A tyrosine, with a flat nonpolar ring and a hydroxyl at its tip, lay among the mostly helical residues of the binding site on the target, a competence protein from Bacillaceae. All structures and binding outcomes described here were computed from predicted interfaces, and none was measured.

Target sequence: MNIMKNYEISMNTMALVEEYHLEYNTIIYDVNGIYYTKQTVKSLLEEACIKRFSTYEGRLKPVRKLLDYVQKTPLLICPNQRICAFPITSPQKYGCPWILPYHVQSYEMKNGKLIVTFNNGIQLPLNCSLRIFKNQLERTANCLNYYQRMTATLF

Starting minibinder sequence: MTKEQSFGLMVIHDFVGPKHAEKKEKLVEALDELPDDSGPTEEILAVAREAGLEENVKKVFKN

The two are predicted to dock like this:
Amino acid sequence: MNIMKNYEISMNTMALVEEYHLEYNTIIYDVNGIYYTKQTVKSLLEEACIKRFSTYEGRLKPVRKLLDYVQKTPLLICPNQRICAFPITSPQKYGCPWILPYHVQSYEMKNGKLIVTFNNGIQLPLNCSLRIFKNQLERTANCLNYYQRMTATLF
Amino acid sequence: MTKEQSFGLMVIHDFVGPKHAEKKEKLVEALDELPDDSGPTEEILAVAREAGLEENVKKVFKN
Repeated sequence: MNIMKNYEISMNTMALVEEYHLEYNTIIYDVNGIYYTKQTVKSLLEEACIKRFSTYEGRLKPVRKLLDYVQKTPLLICPNQRICAFPITSPQKYGCPWILPYHVQSYEMKNGKLIVTFNNGIQLPLNCSLRIFKNQLERTANCLNYYQRMTATLF
Repeated sequence: MTKEQSFGLMVIHDFVGPKHAEKKEKLVEALDELPDDSGPTEEILAVAREAGLEENVKKVFKN
């Protein structure tokens, strides 16, 4: 088991899953493999924002205001590098998985679970309906559409 | 700030270069403290000016 002390969210990050365990708190799905860390999902997301001189809440608030995505709000960490994530459930609840949609190839229901397949073939089973997952993908894509339009307007 | 202005300032923040990390942090703090429906304050304009983005910020508040 590879325990990472100082993982940083990057273009290679595909998903973050909280899991109770004596040795780790988060399972990291990365293009290079699956890692385990004592860092929490919330701290990983917060540090990714801080590294880019913003805050977790500062990235959520404009999305909530513009698009009324007040529940399960997509987090636009760094849209220019395609580092954006959406939560599956409420971020305040323990065990909320976060998915980085750039890496999602496909998803399908199988034996009552949603199986997400990433571009490199790694699979992640989720307790999530097809409808919720599709909606979160579409909402995140819409956030990126508005981001691109605003960029064109302001620059 | 209107909803469009709030989102627009987040976008502008992302184009501040890494050389201006300190100015980036100041701009984020100023944006986070803005009351809704406020216009650009001199504090915000001064931070934007230091980052070389004053005209971009003014565009956010133009309409």

That tyrosine, target Y147, met F7, V11 and D14 on the binder's first helix. The binder's second helix rested against target F53, and its fourth against target L154 and F155. Each candidate was built from the best design so far, called the reference, beginning with this minibinder.

The first candidate combined V11K and D36N. Binder V11 had nestled against target Y147, M150 and T151, while loop residue D36 only grazed target K65. Carrying both changes, the binder was predicted to attach far less firmly, and they were dropped. No reliable bound arrangement emerged. Burying a lysine's charge on a largely nonpolar patch was a plausible cause, though the changes were not separated.

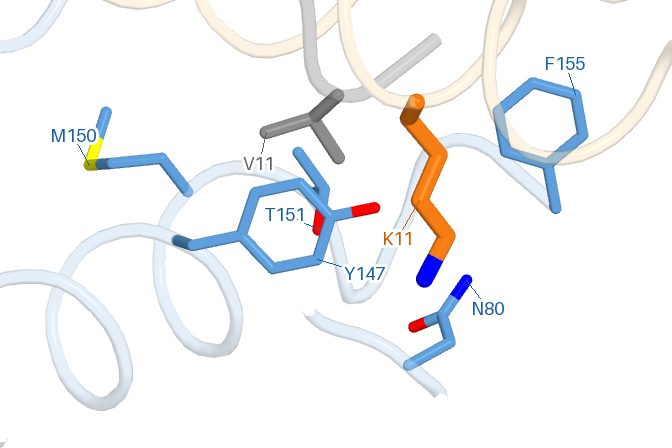
V11K beside target Y147, M150 and T151, with the old side chain in gray, the new one in orange and target residues in blue. Throughout, dashed lines are the polar contacts of just the one model drawn; the text follows the consensus of the predictions, so the two can differ.

E25D and V60R altered a second-helix glutamate that skimmed target F53 and a fourth-helix valine that leaned on target L154. Benchmarked against the reference, this candidate ranked far lower for predicted binding and was set aside. Its placement was uncertain. A long, charged arginine may have been a poor partner for the leucine, although E25D could have contributed.

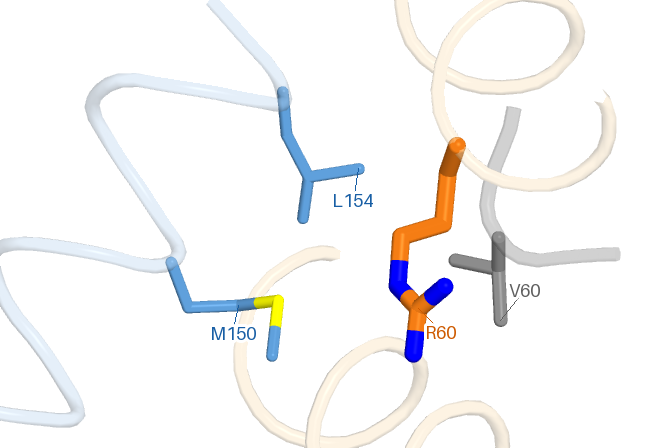
V60R with target M150 and L154.

S6V and E25Q changed two peripheral binder residues, S6 near target P62 and K65, and E25 near target F53. Introduced together, they were a predicted setback for binding and were not kept. The complex could not be modelled with confidence, and the faint original contacts did not explain the loss.

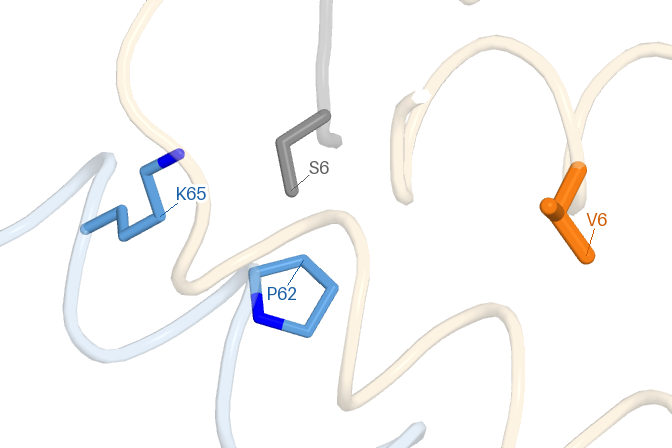
S6V laid onto the earlier design's pose, near target P62 and K65.

F15K replaced a first-helix phenylalanine that lay against target T151 and F155. The candidate's computed affinity was roughly maintained, so the reference stayed. The lysine still touched target F155 but left T151, while binder M10 gained contact with target Y147. Its hydrocarbon stem probably stood in for part of the ring, with the charge remaining in water.

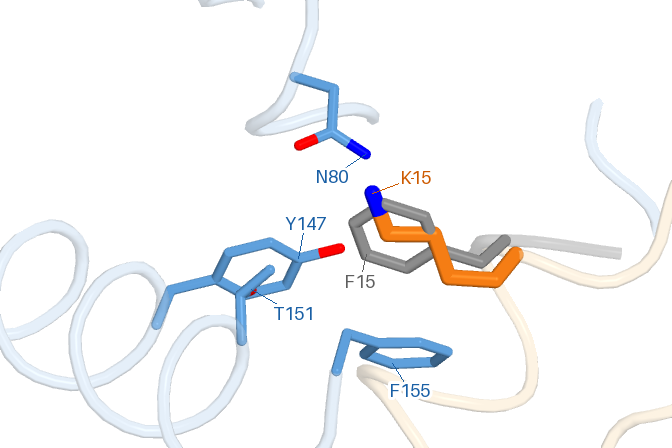
F15K with target Y147, T151 and F155.

I12H substituted histidine for a first-helix isoleucine in contact with target L154 and F155. Its modelled binding fell far short of the reference's, and it was discarded. No dependable pose was found. A flat, polar ring presumably matched these hydrophobic partners less well than a branched aliphatic chain.

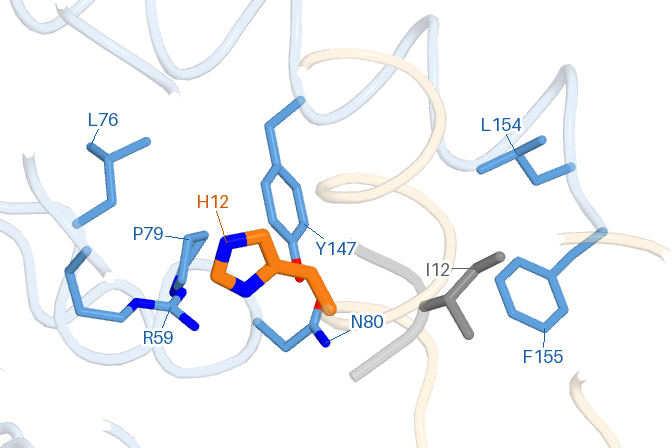
I12H laid onto the earlier design's pose, with target Y147, L154 and F155.

N56Q lengthened a fourth-helix side chain that had hydrogen-bonded to the backbone of target L154 and touched F155. Versus the reference, this candidate was predicted to bind better, and it became the new reference. Q56 lay against both target residues, and binder K59 now made the hydrogen bond to the L154 backbone. Binder F7 lost contact with target L76, and binder I12 with target F155. The extra methylene apparently added packing while a neighbor kept the backbone satisfied.

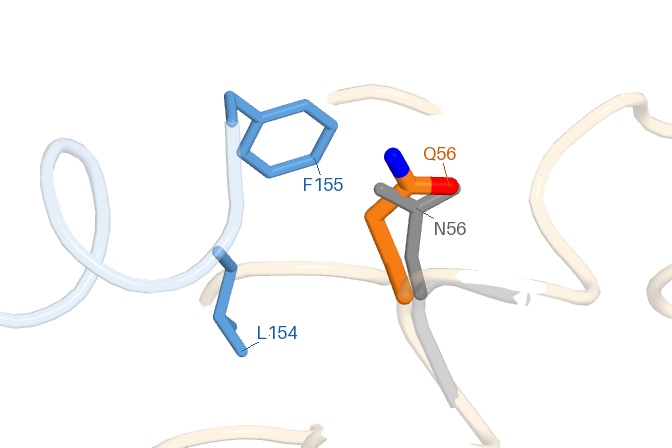
N56Q with target L154 and F155.

V11W put tryptophan where binder V11 had fitted against target Y147, M150 and T151. With this change, the binder was expected to hold the target far less firmly, so valine stayed. The candidate could not be placed reliably, suggesting that the space was too small for an indole ring, however hydrophobic.

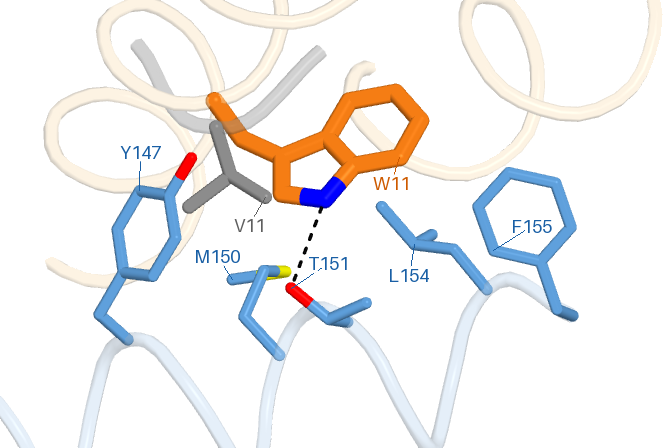
V11W with target Y147, M150 and T151.

M10E introduced an acid in the first helix, where methionine had stretched along target R59 and P62. Compared with the reference, the candidate ranked far lower in computed binding and was rejected. Its bound position was unresolved. Although glutamate can pair with arginine, this position probably needed nonpolar contact with the proline ring and the arginine's stem.

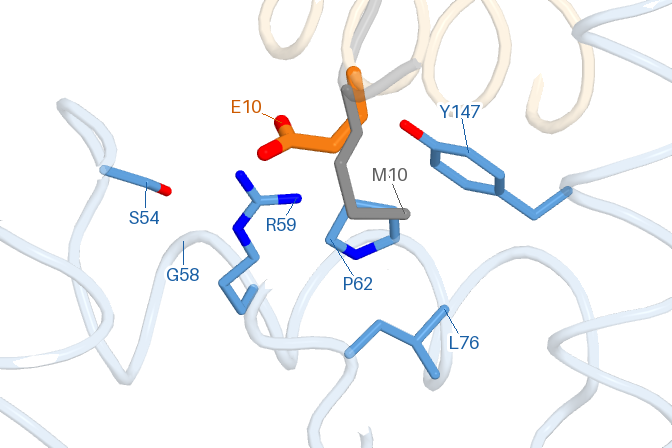
M10E with target G58, R59 and P62.

E22K and K24F both fell in the binder's second helix, where E22 had no steady target contact and K24 rested on target F53. Together they were a large predicted improvement for binding, and both joined N56Q in the reference. F24 itself made no steady contact, and K22 only brushed F53. Elsewhere, binder P18 settled against F53, binder D32 formed salt bridges with target K61 and K65, and binder D14 lost its packing against target Y147 but kept the hydrogen bond. The gain may thus have come from a repositioned second helix, and neither change could be credited alone.

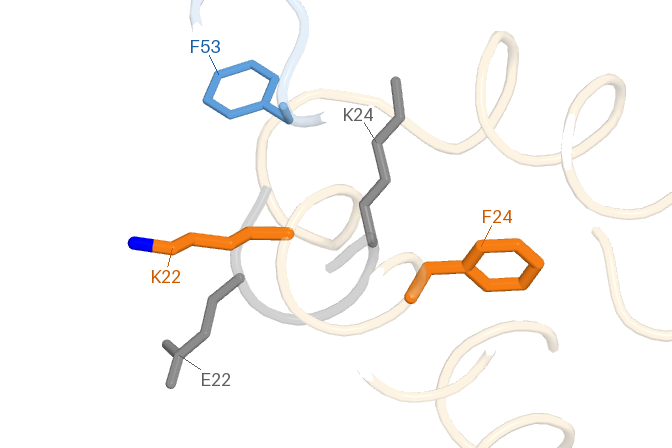
K24F and E22K near target F53, with the old binder laid onto the new pose.

P18A replaced the binder loop proline that now touched target F53. Predicted affinity was essentially maintained, and the change was not adopted. Alanine met the same ring, which suggested that the contact did not require proline's rigidity.

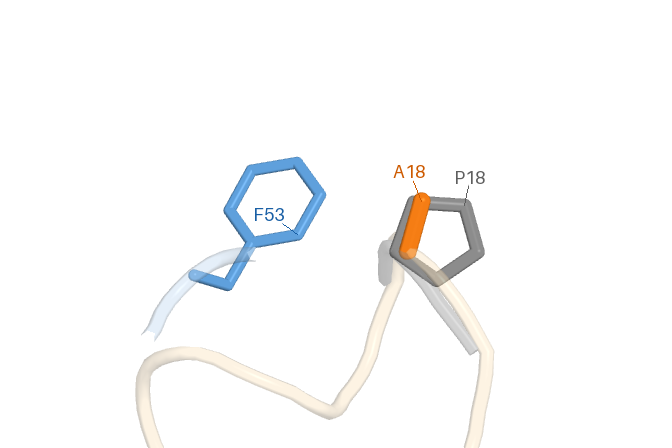
P18A with target F53.

S6N and D14L came together in the first helix. Binder S6 had lightly touched target P62 and K65, while D14 formed a salt bridge with target R59 and a hydrogen bond with Y147. In modelled binding, the candidate greatly underperformed the reference and was dropped. N6 contacted target P62, and L14 lay against target R59, P79 and Y147 without either polar bond. Binder E4 and E25 gained contacts, but M1 lost its hydrogen bond to target K65 and H13 its packing against target F53. Added nonpolar contact probably could not repay the loss of the aspartate's bonds, although S6N may have shared responsibility.

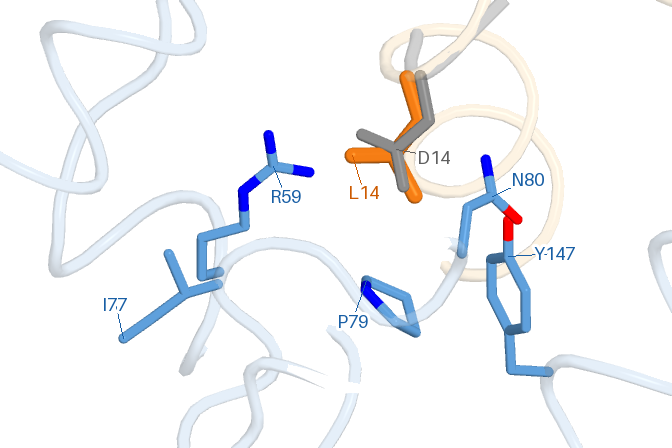
D14L with target R59, P79 and Y147.

H13E and D14Q changed that same aspartate and its neighbor, a histidine that hydrogen-bonded to the backbone of target F53 and rested against F53 and S54. The pair was predicted to bind far worse than the reference and was not retained. E13 kept only the S54 contact, and Q14 touched target Y147 with no hydrogen bond or salt bridge. A new hydrogen bond from binder E25 to target T55 seemingly did not offset these combined losses.

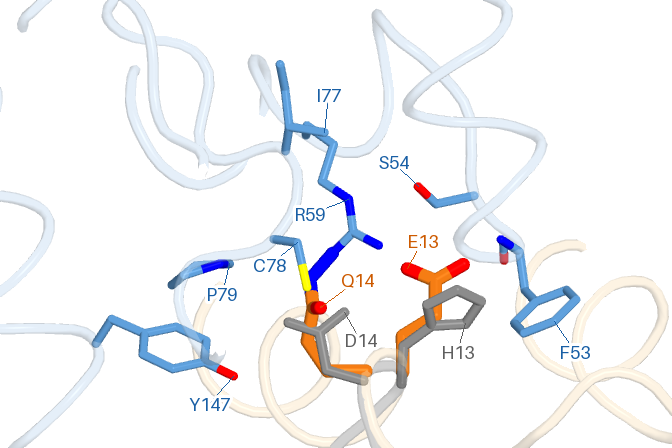
D14Q and H13E with target F53, S54, R59 and Y147.

M1Y and M10A replaced two binder methionines, the first bonded through its backbone to target K65 and the second lying along target R59 and P62. Carrying both, the binder was computed to attach far less firmly, and the reference stood. Y1 merely grazed K65, A10 reached only P62, and binder H13 no longer packed against target F53. Alanine was probably too short to fill the space, though its effect was not isolated.

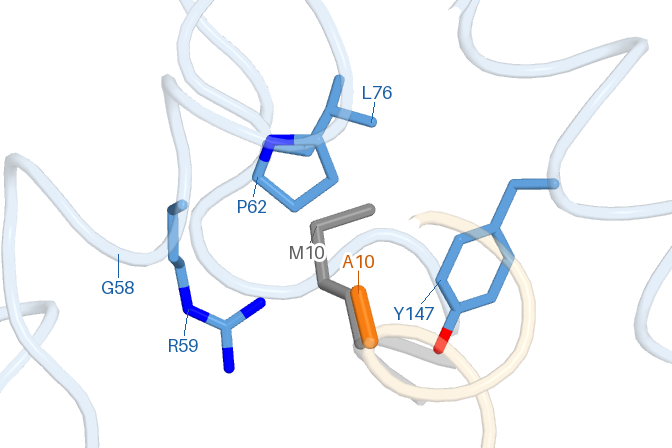
M10A with target G58, R59 and P62.

V11I added one carbon to the binder valine facing target Y147, M150 and T151. Benchmarked against the reference, it ranked about equally for predicted binding and was not carried forward. Isoleucine kept those partners, and binder F7 gained contacts with target V63 and L76. The position appeared to accept modest growth in a branched, nonpolar side chain.

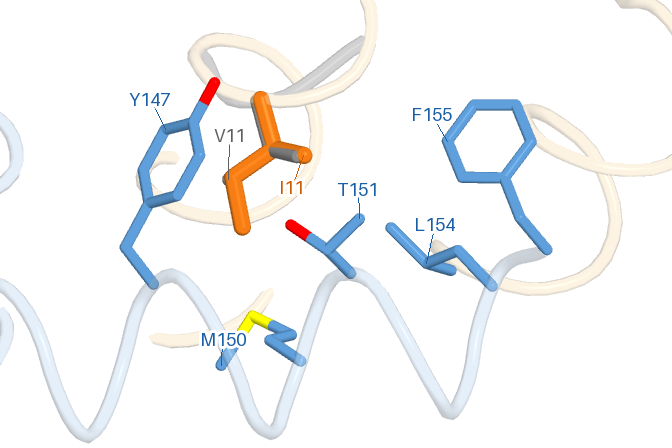
V11I with target Y147, M150 and T151.

E4Y and P18F placed aromatic rings at binder E4, a first-helix residue at the fringe of target L66 and M150, and at the loop proline on target F53. The pair was about neutral for predicted binding, leaving the reference unchanged. Y4 remained marginal and F18 still met F53, so the larger side chains apparently added little useful contact.

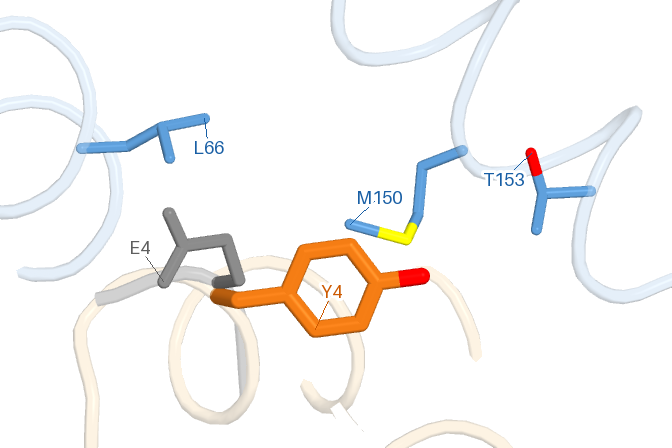
E4Y with target L66, M150 and T153.

M10D and K59M removed the binder methionine on target R59 and P62, along with the fourth-helix lysine that touched target L154 and bonded to its backbone. Computed affinity decreased sharply, and both changes were abandoned. No trustworthy complex was obtained. The result fitted a need for a long nonpolar chain at position 10, but methionine also could not supply the lysine's side-chain hydrogen bond.

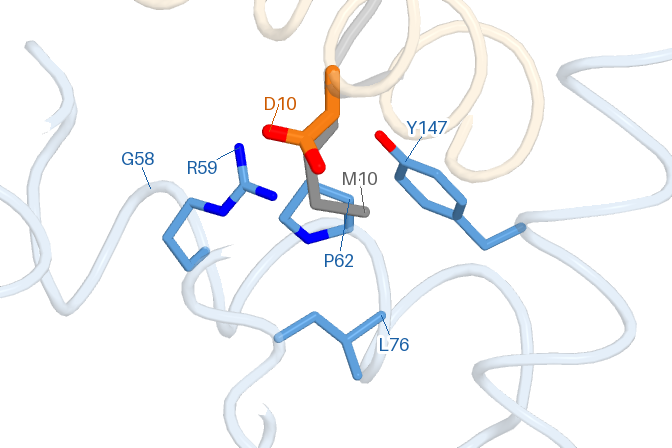
M10D laid onto the earlier design's pose, with target G58, R59 and P62.

T2E and E25L changed a binder loop threonine that skimmed target K65 and the second-helix glutamate now resting on target S54. The candidate's modelled binding roughly paralleled that of the reference, which was retained. Both new residues kept the old contacts, suggesting that a charge at position 25 was not essential in this design.

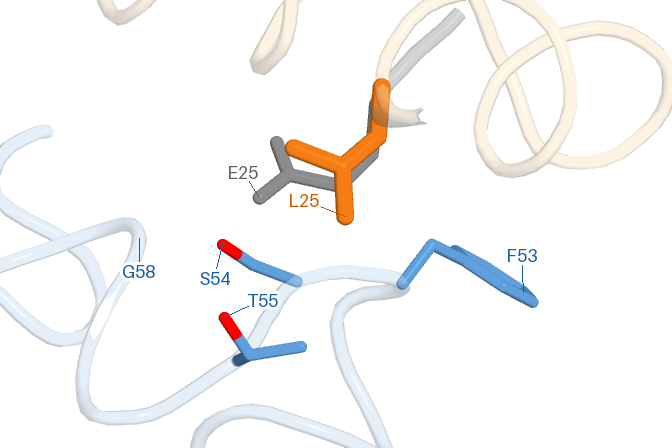
E25L with target F53, S54 and T55.

K3W and V11W placed tryptophans in the first helix, where K3 had lain against target K65 and L66, and V11 against target Y147, M150 and T151. Versus the reference, the candidate was predicted to bind far worse and was discarded. Its pose remained uncertain. V11W alone had already produced a large loss, so crowding there was a sufficient explanation, and little could be inferred about K3W.

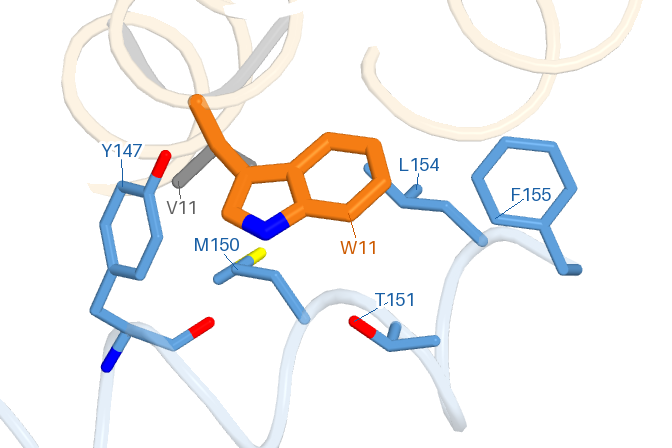
V11W with target Y147, M150, T151 and L154.

The best design overall carried E22K, K24F and N56Q. It ranked far above the starting minibinder in predicted binding, and its interface was modelled with confidence.

Final sequence: MTKEQSFGLMVIHDFVGPKHAKKFEKLVEALDELPDDSGPTEEILAVAREAGLEEQVKKVFKN

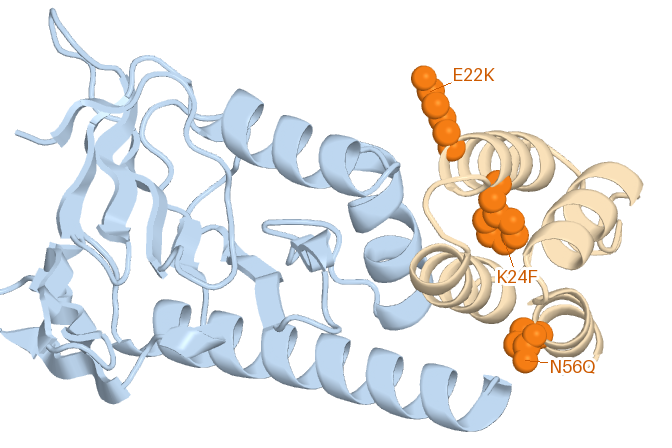
The whole final complex, with the target in pale blue, the binder in pale orange and side chains that differ from the start as orange spheres.

Overall, the predictions favored a first helix with a closely fitted nonpolar face: a long chain at binder position 10 along target R59 and P62, valine or isoleucine at 11 against target Y147, M150 and T151, and an aliphatic residue at 12 against target L154. Binder F7 spanned the target surface from P62 and L66 to Y146, Y147 and M150, but was never varied. Beside this face, the favored designs kept D14 paired with target R59 and Y147, and H13 bonded to the backbone of target F53, although both were changed only in pairs.

On the flanks, the predictions favored binder Q56, K59 and a nonpolar V60 around target L154, and the K22 and F24 pair, which came with salt bridges from binder D32 to target K61 and K65. Binder positions 2, 4, 15 and 18 tolerated the changes tried, and 25 tolerated leucine. The predictions argued against an acid at 10, a bulky ring at 11 and a polar ring at 12. On the weaker evidence of paired changes, they also disfavored shortening 10, placing a positive charge at 11 or 60, and giving up the polar bonds at 13 and 14.